Designing a minibinder against a SpoVT-AbrB domain protein

A tryptophan on a beta strand is the most distinctive residue of this site, offering a broad aromatic surface among aliphatic side chains. It belongs to our target, a SpoVT-AbrB domain-containing protein from Erythrobacteraceae.

The target sequence, possibly one domain of the protein: MANHTITASSITVHGRGSLILPFKLRLENGDQIDISARPIFFEVDGVPIREQLLPDPADPLGLILTLERTQIITLGTAPCAFVFVDERRSQEDIYEVLWAGTINRSGYVGTPDEVAG

The starting binder, 70 residues long: SDLEKLKKVFKDWSDEEIENFVKKTKSGKGRFIAIEFENGLVILSIFIDGKIRIVAANKKQLEDIYKIVN

Predicted starting complex, target first:
Amino acid sequence: MANHTITASSITVHGRGSLILPFKLRLENGDQIDISARPIFFEVDGVPIREQLLPDPADPLGLILTLERTQIITLGTAPCAFVFVDERRSQEDIYEVLWAGTINRSGYVGTPDEVAG
Amino acid sequence: SDLEKLKKVFKDWSDEEIENFVKKTKSGKGRFIAIEFENGLVILSIFIDGKIRIVAANKKQLEDIYKIVN
């Protein structure tokens, strides 16, 4: 059961659901590369979301993004820009964008006491 | 055909752009990554000619792309 919809350019979180996204990276030759130790971050412009992807217990080569409900409620219905960025070369001031688009919530967003203050 | 399959993934791309993608990827002058999600969705981030372009595909389309470019 999916609590979100993903397109090439967007992530929409439906209602009050948390967001849990396994993150696997394959190259053009089909090989899955080991990103499990890479410092990959998910950031959203204009809200307090910057989350490091953590090792995925189900995939030793991959990562998983988990956004808790307390983070999800900071999102509104209006789209905000997101990026997934690989920061392994950040000391060289190099930030490799892996995927970018917009993120928003749709549907039921709850009562005022469920909105982050 | 290969082009017909690729046009279903690269919907807003010209035939020339699609042919360039194939040529550059085969030669190693272009790269892409595939980000796989549950439910079979794939996001392709394509790095060719100093640009990033992002398209959506499914697992079957990704396998077709691998056959075409390898």
């Amino acid at each position: 059961m999916a609590n979100h919809t993903i397109t090439a350019s967007s992530i929409t979180v439906h209602g009050r659901g948390s967001l849990i996204l396994p993150f696997k990276l394959r190259l053009e030759n089909g090989d899955q590369i080991d990103i499990s130790a890479r410092p990959i971050f998910f950031e959203v412009d204009g809200v307090p979301i910057r989350e490091q992807l953590l090792p995925d217990p189900a995939d030793p080569l991959g990562l998983i993004l988990t956004l808790e409900r307390t983070q999800i409620i900071t999102l509104g219905t209006a789209p905000c820009a997101f990026v997934f960025v690989d920061e392994r070369r950040s000391q060289e001031d190099i930030y490799e964008v892996l995927w970018a688009g917009t993120i928003n919530r749709s549907g039921y967003v709850g009562t005022p006491d469920e909105v982050a203050g | 055909s290969d082009l017909e399959k690729l046009k279903k993934v690269f919907k807003d791309w010209s035939d020339e752009e699609i042919e360039n993608f194939v040529k550059k990827t085969k030669s190693g002058k272009g790269r892409f990554i595939a980000i796989e999600f549950e439910n079979g969705l794939v996001i392709l981030s394509i790095f060719i000619d100093g640009k990033i372009r992002i398209v959506a595909a499914n697992k079957k389309q990704l396998e077709d792309i691998y056959k075409i470019v390898n």

None of these binders has been made or tested, and all structures and binding effects are predictions.

In the starting model, binder residues I35, F37, I43 and I54, drawn from three strands, gather around that tryptophan, W99. The binder's first strand also bonds to the backbone of target R26, while its second and third helices reach the target loop that begins at E28. Each design is compared with the baseline, meaning the best design so far.

Consider A34P, in the binder's first strand, which is predicted to worsen binding greatly. The alanine makes a backbone hydrogen bond with target R26, and with proline the binder cannot be placed reliably. Proline has no amide hydrogen and restricts the backbone, so it probably disrupts the pairing of the strands.

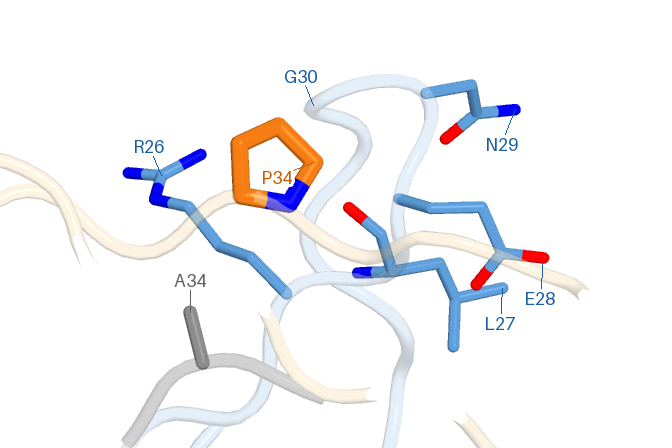
A34P laid onto the earlier design's pose, with the old side chain gray, the new one orange and target residues R26 to G30 blue. Each close-up shows one of several predicted models, with close polar atoms joined by dashes; the text follows the consensus of the predictions, so the two can differ.

If F47W were made in the second strand, binding would probably be compromised. The phenylalanine only grazes target V97, and the tryptophan design has no dependable bound arrangement. The larger ring may be hard to accommodate, but so light a contact does not settle the cause.

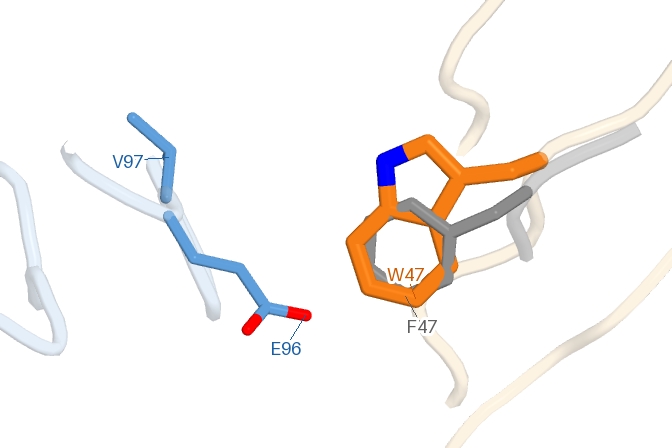
F47W beside target E96 and V97.

Here is the prediction for Y66H, in the third helix: binding is about flat. Tyrosine lies against target E28, N29 and G30 and hydrogen bonds to the backbone of L27. Histidine keeps that bond and lies against R26, E28 and G30, so a smaller ring seems able to do similar work. The baseline keeps tyrosine.

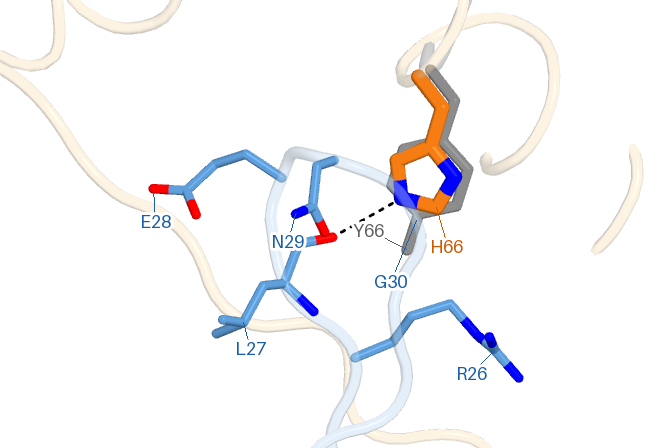
Y66H beside the target stretch from R26 to G30.

Consider I43L, in the second strand, which is expected to weaken binding. Isoleucine rests on target A8 and W99, whereas the leucine design yields no trustworthy complex. These side chains are the same size, which suggests that shape matters here, or that the strand benefits from isoleucine's branching at the beta carbon.

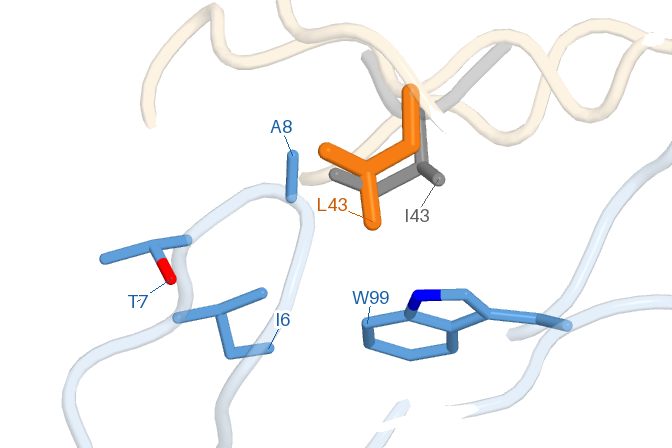
I43L near target I6, A8 and W99.

If A56W were made in the third strand, binding would probably be severely compromised. The alanine's methyl group meets target A8, and with tryptophan the binder's placement becomes uncertain. Contact between alanines implies closely spaced backbones, likely too close for an indole ring.

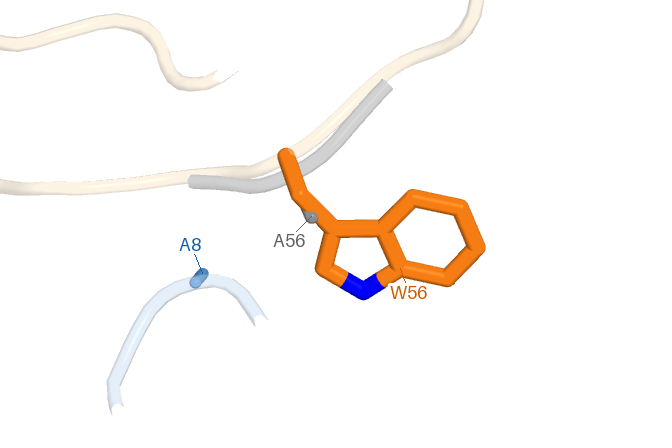
A56W opposite target A8.

Here is the prediction for T25I, in the second helix: binding is up. Both threonine and isoleucine lean on target E28, so the contacts alone do not explain the gain. Isoleucine may cover the nonpolar stem of the glutamate better, and it generally suits a helix better than threonine does. T25I joins the baseline.

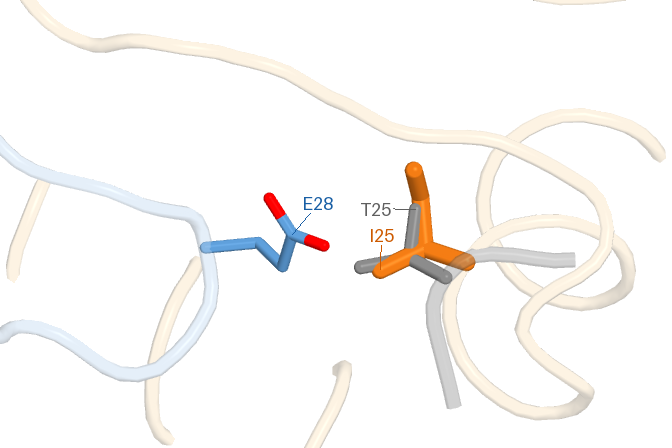
T25I next to target E28.

Consider I33L with I43Y, in the first and second strands, a pair predicted to worsen binding greatly. In the starting model, binder I33 contacts target L25 and L98, and binder I43 contacts A8 and W99. The new design has no reliable placement. Tyrosine may crowd the surface by W99, but we cannot separate the two changes, and neither is kept.

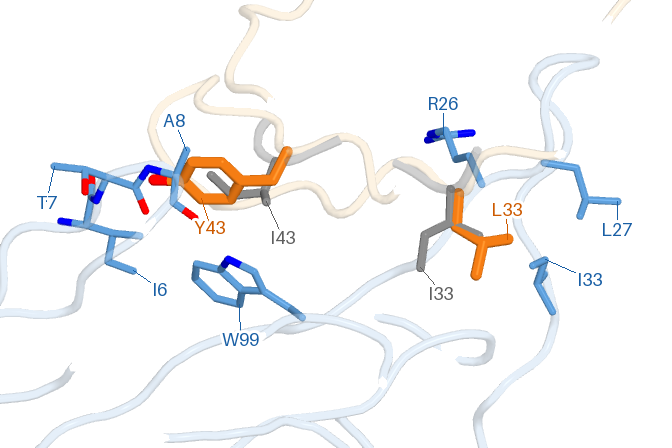
I33L and I43Y with target residues including A8, L27, I33 and W99.

If I52L and K60E were made, in the third strand and third helix, binding would probably be much improved. Position 52 goes from brushing target V97 and L98 to brushing only V97, and position 60 has no lasting contact as either lysine or glutamate.

The larger differences lie along the binder's first strand. F32 gains a backbone hydrogen bond with target E28, F37 reaches target F23, and binder I33 trades target L25 and L98 for the target's own I33. Binder E36 stops packing against target R26 but retains their salt bridge. The strand may be seating itself better, though neither change can be credited alone. Both join T25I in the baseline.

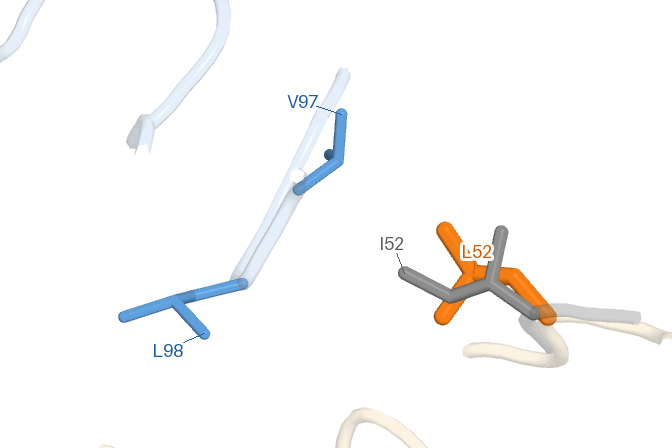
I52L near target V97 and L98.

Here is the prediction for F47I: binding is roughly level. In this baseline, the phenylalanine rests on target Y95 and V97. Isoleucine only skims E96 and V97, but binder L52 now settles against V97, which may compensate. The baseline keeps phenylalanine.

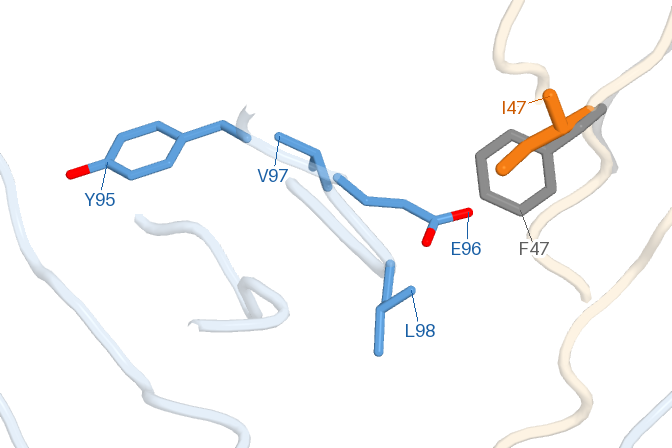
F47I beside target Y95 to L98.

Consider E36A with F47Y, which is expected to weaken binding sharply. In the first strand, E36 has a backbone hydrogen bond with target K24 and a salt bridge with R26, while alanine keeps only a faint touch on K24. At position 47, tyrosine exchanges packing on target Y95 and V97 for a hydrogen bond to the V97 backbone. Losing the charge pair is a plausible cost, but the tyrosine may share the blame.

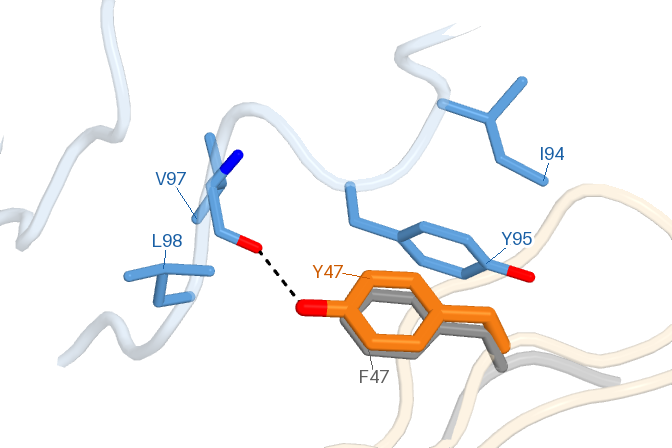
F47Y near target I94, Y95, V97 and L98.

If F32Y and F47L were made, binding would probably be compromised. Tyrosine at position 32, in the first strand, preserves the phenylalanine's hydrogen bonds and packing with target E28. Leucine at 47 loses hold of target Y95 and V97, and binder Y66 loses its bond to target L27 and its contact with E28. With losses this scattered, we cannot assign the result to either change.

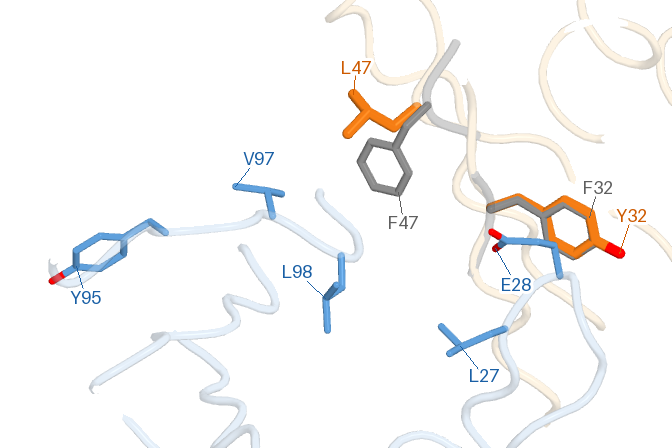
F32Y and F47L with target residues including E28, Y95 and V97.

Here is the prediction for I35L with F37V, both in the first strand: binding is down. Leucine keeps the contacts of I35 with target F23, L25 and W99, and adds L98. F37 spans target I6, L21, F23 and W99, whereas valine reaches only L21. The lost hydrophobic coverage is a likely cause, although neither change is tested alone.

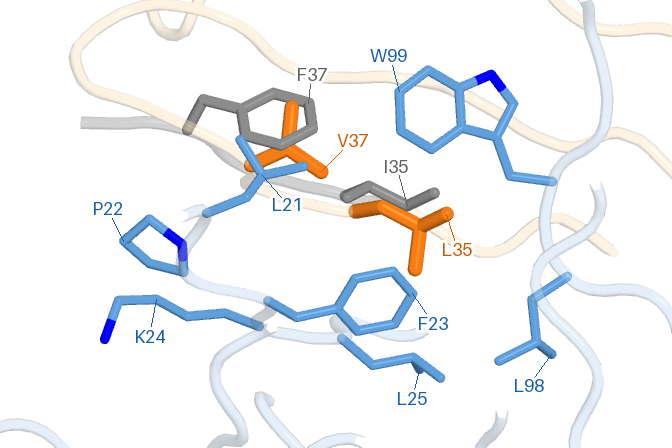
I35L and F37V against target L21 to L25, L98 and W99.

Consider F32Y alone, which is predicted to worsen binding greatly. Tyrosine still packs and hydrogen bonds with target E28, but the bond joining their backbones disappears, and binder I25 and R31 no longer rest on E28. The added hydroxyl may disturb the fit around this glutamate. Context seems to matter, since alongside F47L the same change keeps that bond and costs less.

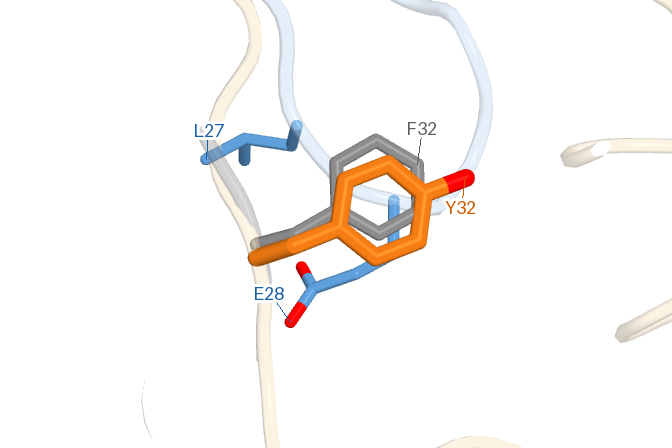
F32Y beside target L27 and E28.

If S45T and E63A were made, in the second strand and third helix, binding would probably suffer badly. Threonine keeps the serine's hydrogen bond to the backbone of target L98 and adds packing there. Alanine removes the salt bridge from binder E63 to target R26. Elsewhere, binder F32 loses its backbone pairing with target E28, and F37 leaves target F23. Either change could contribute.

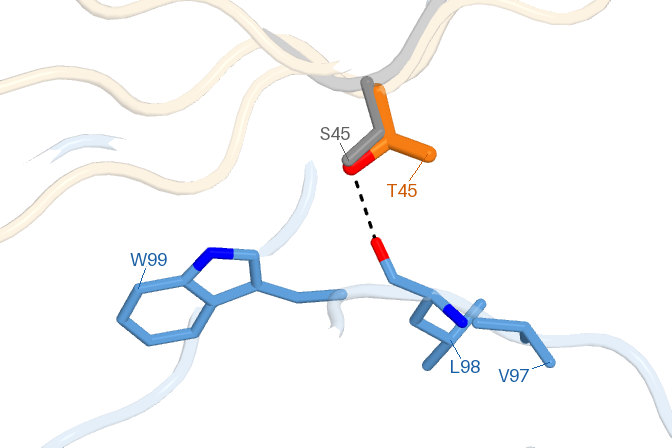
S45T, from the design that includes E63A, near target V97, L98 and W99.

Here is the prediction for Y66F: binding is essentially flat. Phenylalanine keeps the ring contacts with target R26, E28 and G30 but cannot hydrogen bond to the L27 backbone. Taken with the histidine design, this suggests that the bond is dispensable while a ring covers the loop. Tyrosine stays in the baseline.

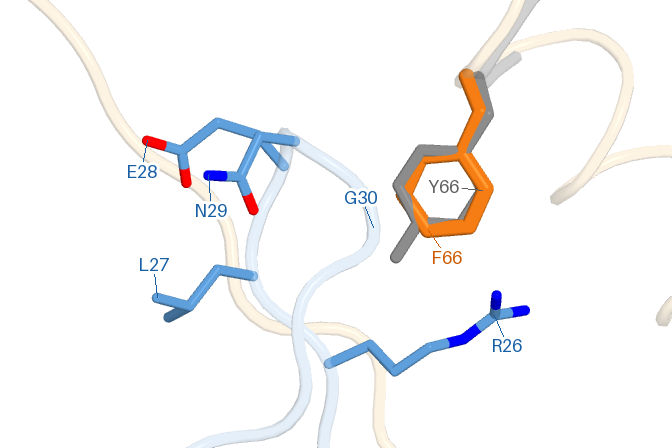
Y66F beside target R26 to G30.

Consider S45T alone, which is expected to weaken binding. The bond to target L98 survives and packing is added, yet binder F47 loses contact with target Y95. The extra methyl group may nudge the strand out of place. The drop is smaller than with E63A included, which suggests that E63 and its salt bridge matter too.

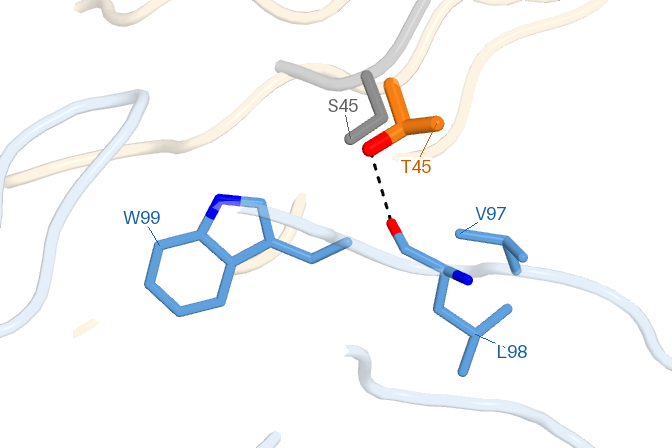
S45T alone near target V97, L98 and W99.

If S45L were made, binding would probably be compromised. Leucine reaches target W99 but gives up the hydrogen bond to L98, and binder F47 again parts from target Y95. Since threonine keeps the bond and also fares worse, added bulk is the simpler explanation for both.

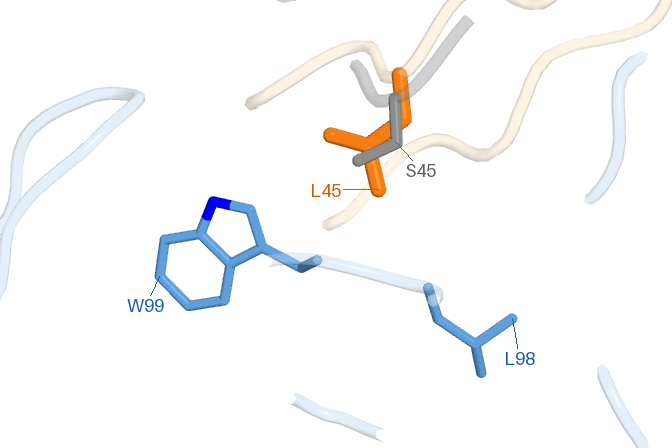
S45L next to target L98 and W99.

Here is the prediction for I43F with V55A, in the second and third strands: binding is far down. In the baseline, I43 sits on target A8 and W99, while V55 scarcely meets A8. The new design gives no credible bound arrangement. An aromatic ring may be too large at position 43, as with tyrosine, but each ring comes with a second change, so this remains an inference.

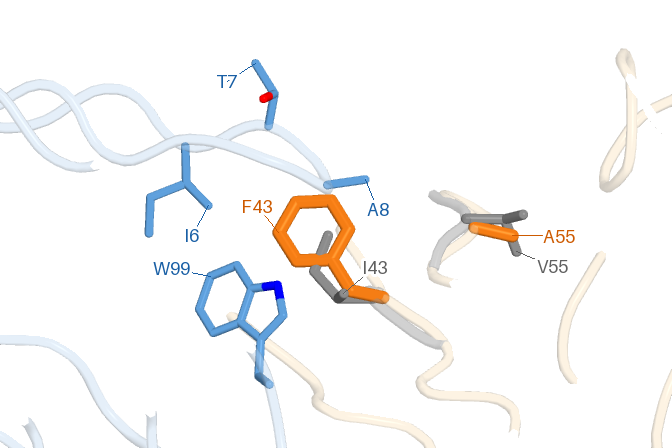
I43F and V55A near target I6, T7, A8 and W99.

The best design overall carries T25I, I52L and K60E. It is predicted to bind far better than the starting binder, and its interface is modelled with confidence.

Its sequence: SDLEKLKKVFKDWSDEEIENFVKKIKSGKGRFIAIEFENGLVILSIFIDGKLRIVAANKEQLEDIYKIVN

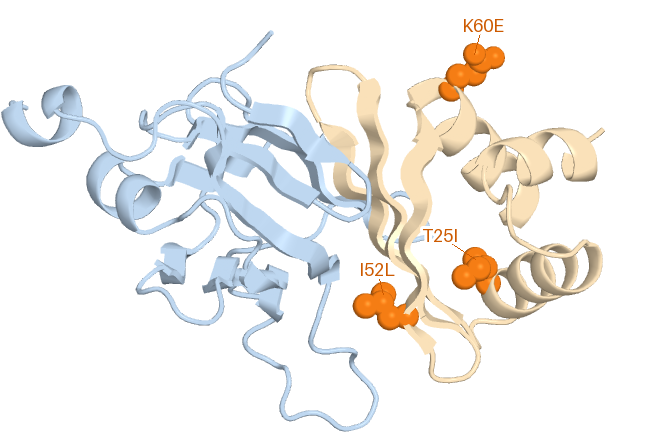
The whole final complex, with the target pale blue, the binder pale orange and the side chains changed by T25I, I52L and K60E as orange spheres.

What does this target want from a binder? The predictions favor a first strand whose backbone pairs with target E28, R26 and K24 through binder positions 32, 34 and 36. They favor hydrophobic cover for target W99 and its neighbors, supplied by isoleucines at 35, 43 and 54 and a broad phenylalanine at 37. Small residues suit the close approaches, with serine at 45 bonding to the backbone of target L98 and alanine at 56 near target A8.

On the polar side, the predictions favor glutamates at binder positions 36 and 63 facing target R26, and isoleucine at 25 and phenylalanine at 32 against target E28, which also pairs with binder R31. Leucine at 52 and glutamate at 60 are favored together, despite little direct contact. There is some freedom at 66, where tyrosine, histidine and phenylalanine serve about equally, and at 47, where isoleucine can replace phenylalanine.

The predictions argue against proline at 34, tyrosine at 32, tryptophan at 47 or 56, larger side chains at 45, and leucine or, less certainly, aromatic rings at 43.